# Nanobody substitutions against a hydrogenase iron-sulfur subunit

The target was the hydrogenase iron-sulfur subunit of Desulfatirhabdium butyrativorans.

Target sequence: MHHAPPPRTVVLYCSRGGLSAVEAKAVQDNVHNGPVHLVAMPCSSKVDVSHVLNLLAGGADLVLVLACPEGACRFLVGNVRAEKRIRHIQQLLLSAGIENKRVGLVRGGHFQAQDIVDQIAVHS

Starting nanobody, numbered sequentially: QVQLAESGGGLVQPGGSLRLSCSASGGIFFLYNMGWYRQAPGKQRELVASIKAGSDGDTNYADSVKGRFTISRDNVEKRVYLEMNNLKPEDTAVYYCNAANKSGNYWGQGTQVTVSS

The two are predicted to dock like this:
């Protein structure tokens, strides 16, 4: 059997978390088990079920949402909603028998490049 | 909720090739197992080929078409294809696209394939 191609990761991160272009490049350079594409989002409430499923359909194997910092965003409801949407997607994938696609959401604050690299590894 | 539309059928001589296409609208295409079935006059509808939901899904083929037919899916364009090579008169049938999972089971209108001298 041929080896499967390396997994492709999309990271949707809250722009309020302060991740710089330098840090985003550091993430890409330090994840060695497959390509990583990082996309800023204005807030966690922008996580949409259809958008995430379209990313998976388009070739992503992991979609990881790095939620807005709890203290930096007045939209605590946004993080809760994003979390519920991610759980719903997980249930849809399970119900469809899709085992080679993963989604996750991480809360907890400002993420540095190494934190993101670690989270990708844990979810891979 | 899922609507399916087949195309690509027609008249072809034995040994020829055809490519069937099925476009899907409604629902979330990525989450459905897709298949091609066929029904010849006086016969029961039979599975020709199937491909599991998601990316890189497992394929399955009827013994009568293995090595001649290839199913594939395009999750971005929401299409499923059947490449039919080395066609034989016994492949003559109406071919139906199918989308199915635990939530639903949907069929297209069918497209006629006729293999005749």
């Amino acid at each position: 059997m041929h080896h499967a191609p390396p997994p492709r990761t999309v990271v949707l991160y809250c722009s309020r978390g302060g991740l710089s272009a330098v840090e985003a490049k550091a993430v890409q350079d330090n994840v060695h088990n497959g390509p990583v594409h990082l996309v800023a989002m204005p807030c966690s409430s922008k996580v949409d079920v259809s958008h995430v499923l379209n990313l998976l359909a388009g070739g992503a194997d992991l979609v990881l949402v790095l939620a807005c910092p709890e203290g930096a965003c007045r939209f605590l409801v946004g993080n809760v909603r994003a979390e519920k949407r991610i759980r719903h997607i997980q249930q849809l994938l399970l119900s469809a028998g899709i085992e080679n696609k993963r989604v996750g959401l991480v809360r907890g604050g400002h993420f540095q490049a190494q934190d993101i690299v670690d989270q990708i590894a844990v979810h891979s | 909720q899922v609507q399916l539309a087949e195309s690509g059928g027609g008249l072809v001589q034995p040994g020829g090739s055809l490519r069937l296409s099925c476009s899907a609208s409604g629902g979330i295409f990525f989450l459905y197992n897709m298949g091609w079935y066929r029904q010849a006059p006086g016969k029961q509808r039979e599975l020709v080929a199937s491909i599991k939901a998601g990316s890189d899904g497992d394929t399955n083929y009827a013994d009568s078409v293995k090595g001649r037919f290839t199913i594939s899916r395009d999750n971005v364009e929401k299409r499923v294809y059947l490449e039919m090579n080395n066609l034989k008169p016994e492949d003559t049938a109406v071919y139906y696209c199918n989308a199915a999972n635990k939530s639903g089971n949907y069929w297209g209108q069918g497209t006629q394939v006729t293999v005749s001298s």

All structures and outcomes were computed, and none was measured experimentally.

## Contacts across the CDR loops

Step 1 made G54->M in the binder's CDR2, where glycine had only grazed target I98. The substitution seemed to enhance predicted affinity greatly, and the variant became the parent, the best design so far. Methionine packed against target L53, L56, A57, I98 and K101, with a backbone hydrogen bond to target N100. The pose shifted: binder I28 reached target L92, and binder F30 traded target L56, I98 and K101 for L53 and N54. The new side chain probably covered a largely nonpolar patch that glycine could not fill.

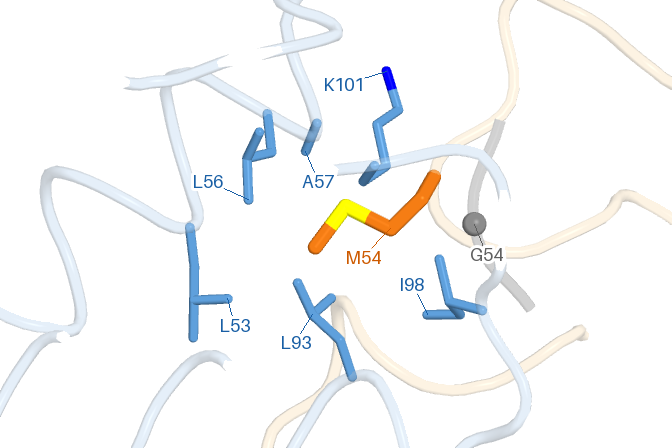
G54->M beside target L53, L56, A57, I98 and K101, with the old side chain gray, the new one orange and target residues blue. Only one of the repeated predictions is pictured each time, with dashes for its possible hydrogen bonds; only those that persist from model to model count as bonds in the text.

Step 2 made K102->N in CDR3, where lysine had rested on target A96 and G97 and shared a backbone hydrogen bond with A96. This likely disfavored complex formation in the model and was not kept. Asparagine still touched A96, but the G97 contact and the bond were gone, which may explain the decline.

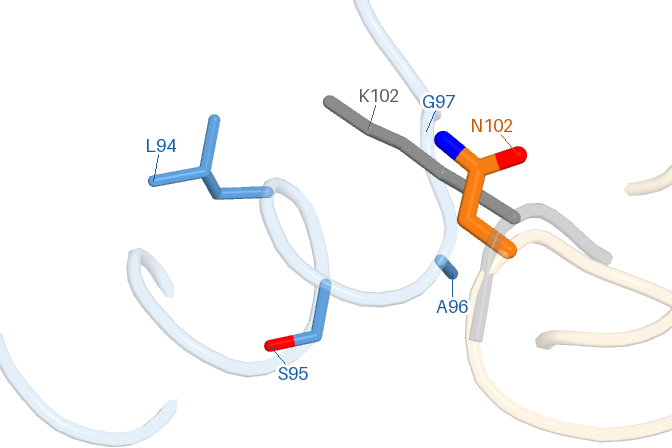
K102->N beside target S95, A96 and G97.

Step 3 combined F30->W in CDR1 with N101->S and K102->L in CDR3. Binder F30 had contacted target L53, N54 and A57, while both CDR3 residues had touched target A96. Modelled with the target, the variant was seemingly a far weaker binder and was dropped. It could not be placed reliably, and no single substitution could be blamed.

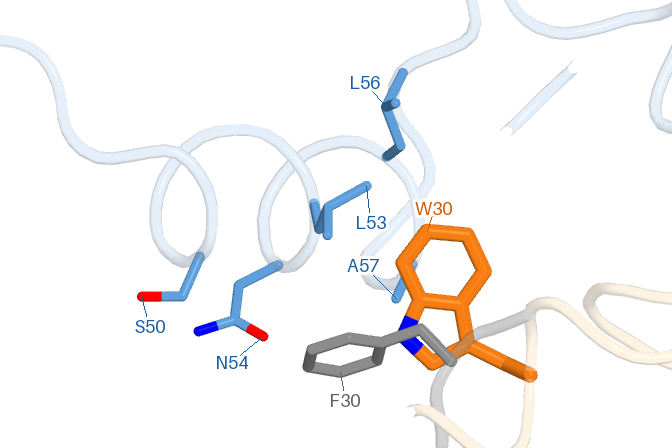
F30->W beside target L53, N54 and A57.

Step 4 made N101->I, K102->F and S103->H, replacing the CDR3 stretch that lay along target S95 to G97, where binder S103 had bonded to S95 backbone to backbone. Predicted binding deteriorated sharply, and the parent stood. No dependable pose emerged. Together, the bulkier side chains may have disturbed a loop that relied on close backbone contact.

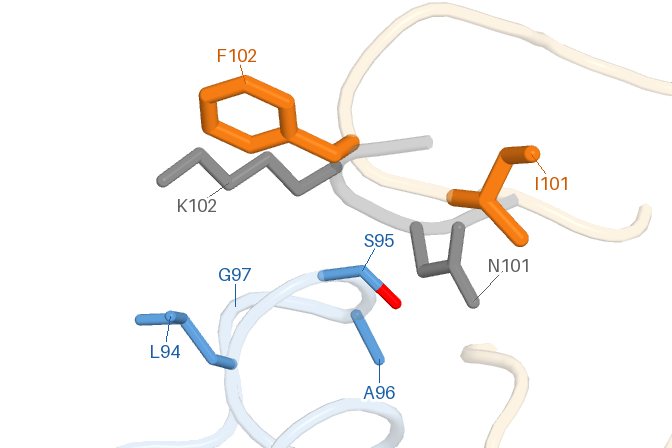
K102->F and N101->I, overlaid on the parent's pose, near target S95, A96 and G97.

## CDR1, CDR2 and the helical surface

Step 5 made F30->Y, where the binder's phenylalanine had lain against target L53, N54 and A57. The substitution seemed to leave predicted affinity intact and was not adopted. Tyrosine kept those contacts and added a hydrogen bond to target N54, whose benefit may have been offset by the cost of shedding water.

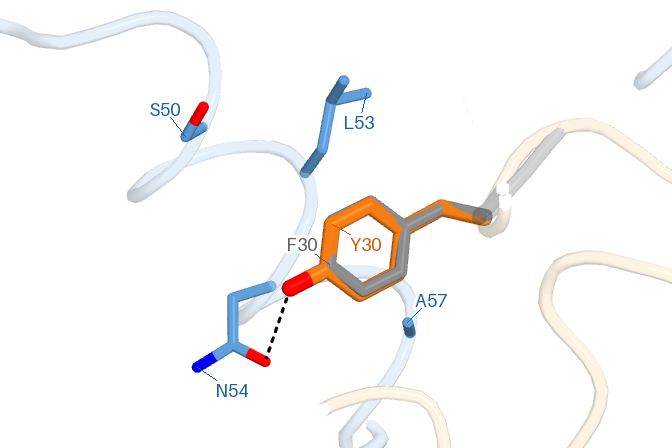
F30->Y beside target L53, N54 and A57.

Step 6 combined I28->W, F30->I and M54->L. Binder I28 had touched target L92, binder F30 had lain on target L53, N54 and A57, and binder M54 had filled the patch around target L56 and I98. The set likely favored complex formation in the model, and the variant became the parent.

Binder W28 spanned target V49, L53 and L92, and I30 kept phenylalanine's partners. Binder L54 held target L56, A57, I98 and K101 but not L53, and its backbone bond moved from target N100 to K101. Binder L31 lost target A96. Tryptophan's broader nonpolar coverage may have helped, but no substitution was isolated.

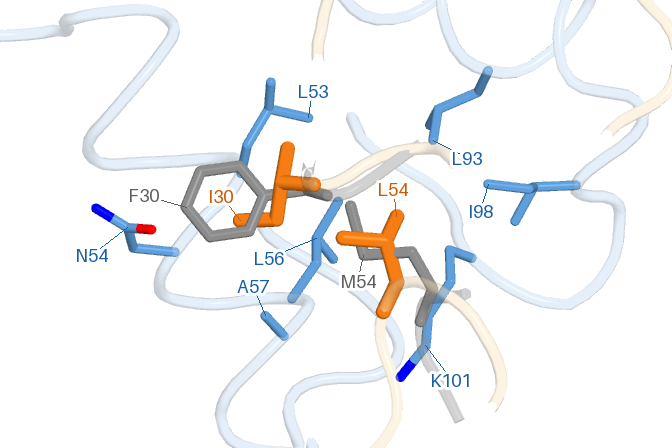
M54->L and F30->I among target L53, N54, L56, A57, I98 and K101.

Step 7 combined L31->M, L54->N and S55->K. Binder L31 had contacted target L92, binder L54 had occupied the nonpolar patch, and binder S55 had brushed target A57. The modelled variant was seemingly a much weaker binder and was discarded. Its placement was uncertain. Polar asparagine in the patch was a plausible cause, though inseparable from the other changes.

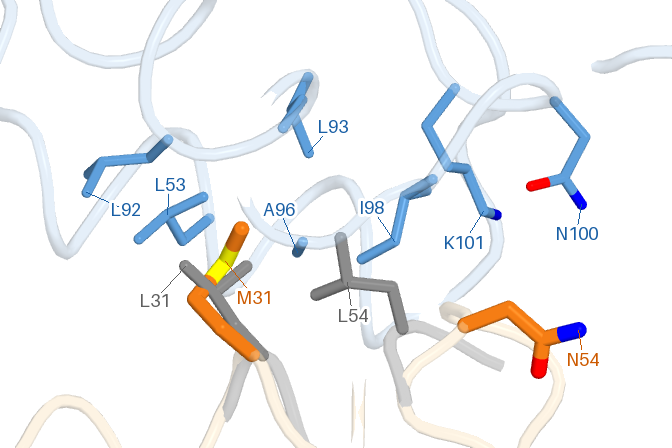
L31->M and L54->N, overlaid on the parent's pose, near target L53, L92, I98 and K101.

## CDR3 beside target S95

Step 8 made S103->Y, where the binder's serine had shared a backbone hydrogen bond with target S95. Relative to the parent, predicted binding deteriorated sharply, so serine stayed. Tyrosine packed on S95 without that bond, and the bond between binder K102 and target A96 also disappeared. The ring may have pushed the loop out of alignment.

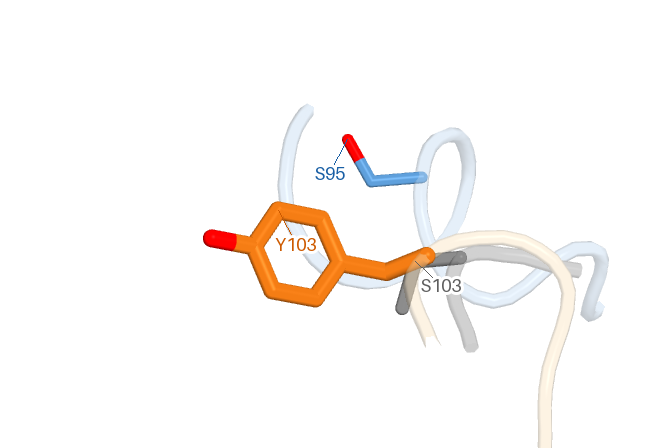
S103->Y beside target S95.

Step 9 made S103->Q, replacing the same S95-bonded serine. This seemed to leave predicted affinity essentially intact, and the parent was retained. Glutamine also exchanged the bond for packing on target S95, but spared the neighboring bond to target A96. The S95 bond therefore appeared dispensable, with flexible glutamine perhaps easier to accommodate than a ring.

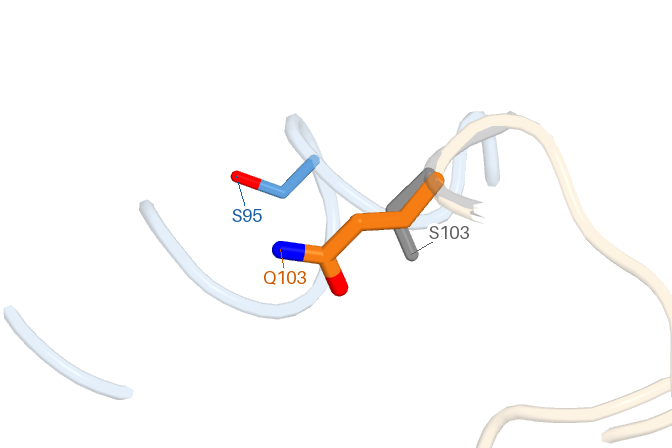
S103->Q beside target S95.

## CDR2 and the patch around target I98

Step 10 made L54->I. The binder's leucine had packed against target L56, A57, I98 and K101, with a backbone hydrogen bond to K101. The change likely disfavored complex formation in the model and was not kept. Isoleucine touched the same residues but lacked the bond, while binder W28 gained target S50. Branching close to the backbone may have spoiled the bond's geometry.

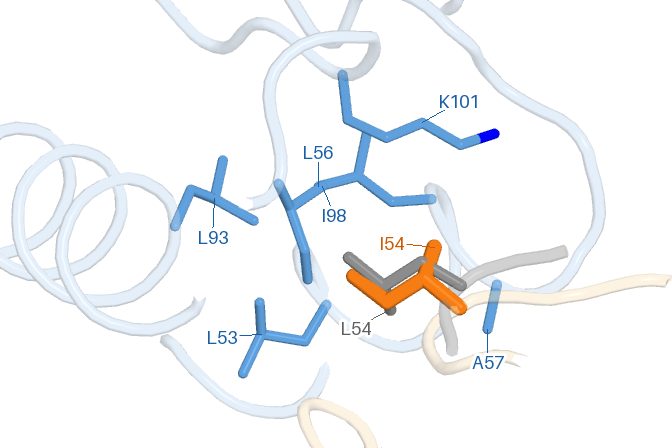
L54->I among target L56, A57, I98 and K101.

Step 11 made L54->K, replacing the same leucine between target L56 and I98. As modelled, the variant was seemingly a far weaker binder, and leucine stayed. No reliable pose was found. A positive charge was probably costly on a nonpolar surface bordered by target K101.

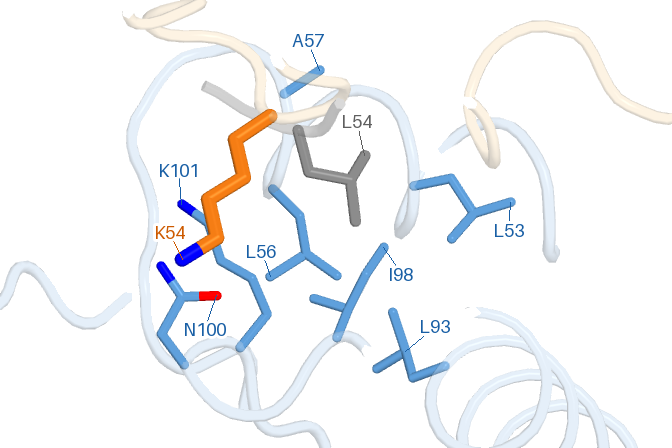
L54->K, overlaid on the parent's pose, among target L56, A57, I98 and K101.

Step 12 combined I30->A, L54->F and D56->E. Binder I30 had covered target L53, N54 and A57, binder L54 had filled the patch, and binder D56 had skimmed target A57 and G58. Predicted binding deteriorated, and the parent stood.

Alanine only grazed target A57, and glutamate made no lasting contact. Phenylalanine kept leucine's partners and added target L93, but lacked the backbone bond. Binder W28 gained target S50, and binder N75 reached target A57. The lost packing and bond may have outweighed these gains, though their shares were unresolved.

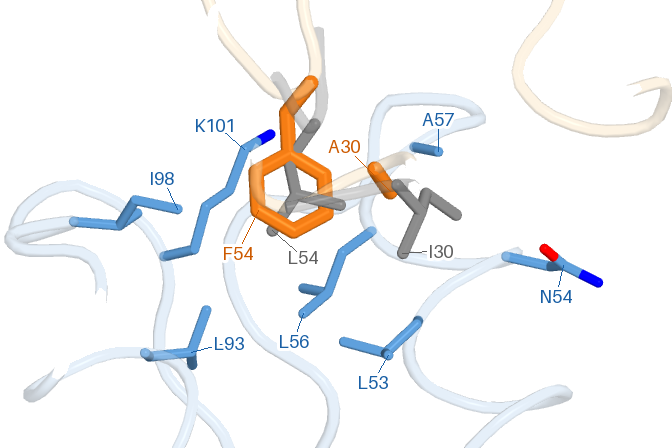
L54->F and I30->A among target L53, N54, A57, L93, I98 and K101.

Step 13 made L54->G, removing the binder side chain that had lain on target L56, A57, I98 and K101. This seemed to diminish predicted affinity greatly and was not kept. Glycine scarcely reached target I98, and the pose shifted. Binder I30 traded target L53 and N54 for L56, binder L31 met target L53, binder A53 met target I98, and binder N101 left target A96. Mirroring step 1, this suggested that the side chain at binder position 54 anchored the pose.

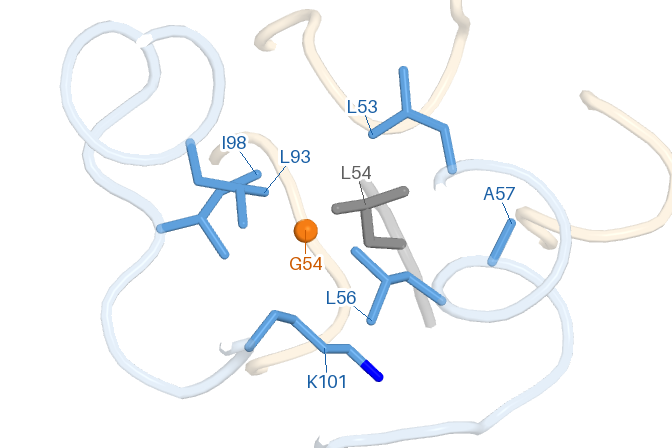
L54->G among target L53, L56, A57, I98 and K101.

## CDR3 near target A96, and the CDR2 loop

Step 14 made K102->Y, where the binder's lysine had packed on target A96 and G97 and bonded to the A96 backbone. The substitution likely disfavored complex formation strongly in the model, and lysine stayed. Tyrosine preserved all these contacts, so they did not explain the result.

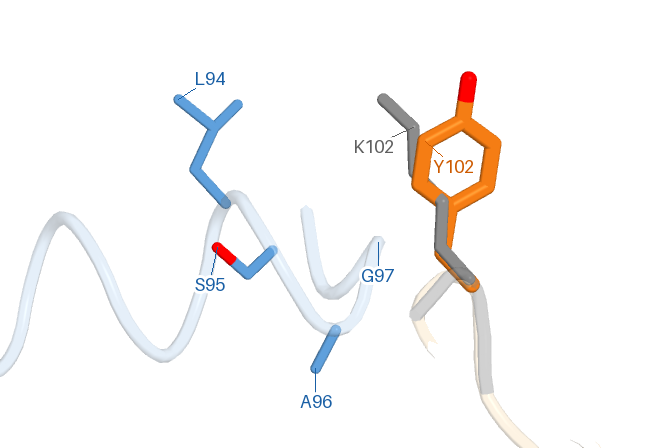
K102->Y beside target S95, A96 and G97.

Step 15 made N101->S alone, where the binder's asparagine had rested on target A96. The modelled variant was seemingly a much weaker binder and was set aside. Serine still touched A96, but binder S103 lost its bond to target S95. Since step 9 had tolerated that loss, it was an incomplete explanation. Asparagine may also have supported the loop's shape.

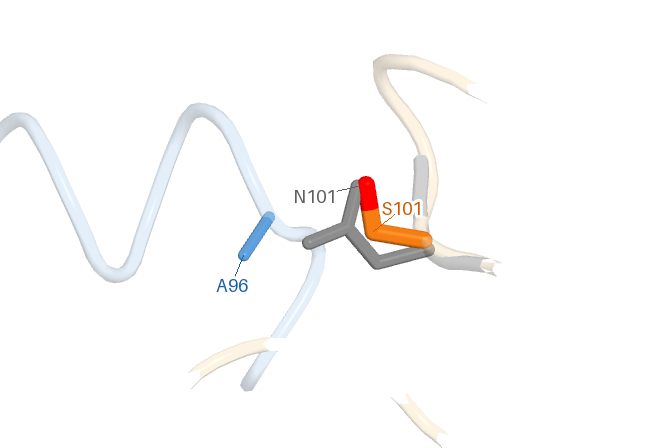
N101->S beside target A96.

Step 16 combined L54->G, D56->G and N101->L. Binder L54 had filled the patch, binder D56 had brushed target A57 and G58, and binder N101 had touched target A96. Predicted binding deteriorated sharply, and the parent remained. The variant had no trustworthy pose. L54->G alone had already been very damaging, so the effects of the other substitutions were unknown.

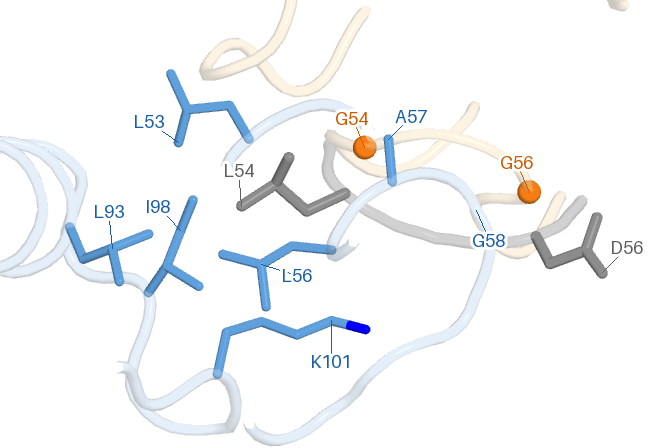
L54->G and D56->G, overlaid on the parent's pose, near target L56, A57, G58 and I98.

## The interface as a whole

The best design came from step 6 and differed from the start by I28->W, F30->I and G54->L. It was predicted to bind far better than the start, with moderate confidence in the modelled interface.

Final sequence: QVQLAESGGGLVQPGGSLRLSCSASGGWFILYNMGWYRQAPGKQRELVASIKALSDGDTNYADSVKGRFTISRDNVEKRVYLEMNNLKPEDTAVYYCNAANKSGNYWGQGTQVTVSS

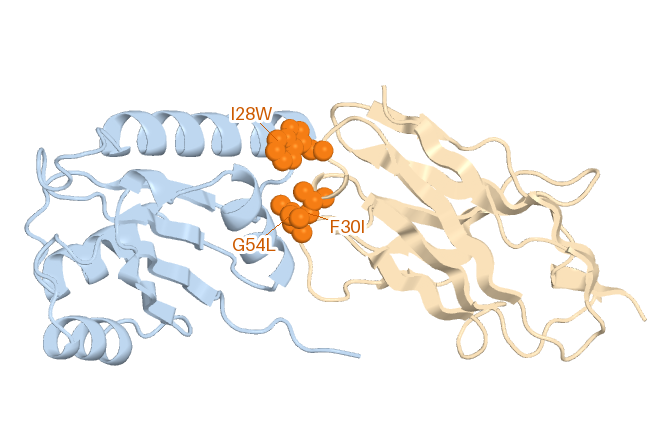
The final complex, with the target pale blue, the binder pale orange and side chains that differ from the start shown as orange spheres.

Above all, the predictions favored a sizeable nonpolar side chain at binder position 54, covering target L56, A57, I98 and K101. Leucine and methionine both served, each with a backbone hydrogen bond. Isoleucine fared worse than leucine, and glycine and lysine far worse.

In CDR1, the favored design placed hydrophobic residues on the target's helices: W28 on target V49, L53 and L92, I30 on target L53, N54 and A57, and L31 on target L92. Their individual contributions were not established, and an added hydrogen bond from position 30 brought no clear gain.

In CDR3, the predictions favored keeping binder N101 and K102 against target A96, with serine or glutamine at position 103 beside target S95. They argued against shortening N101 or K102, placing tyrosine at 102 or 103, or losing the backbone bond to target A96.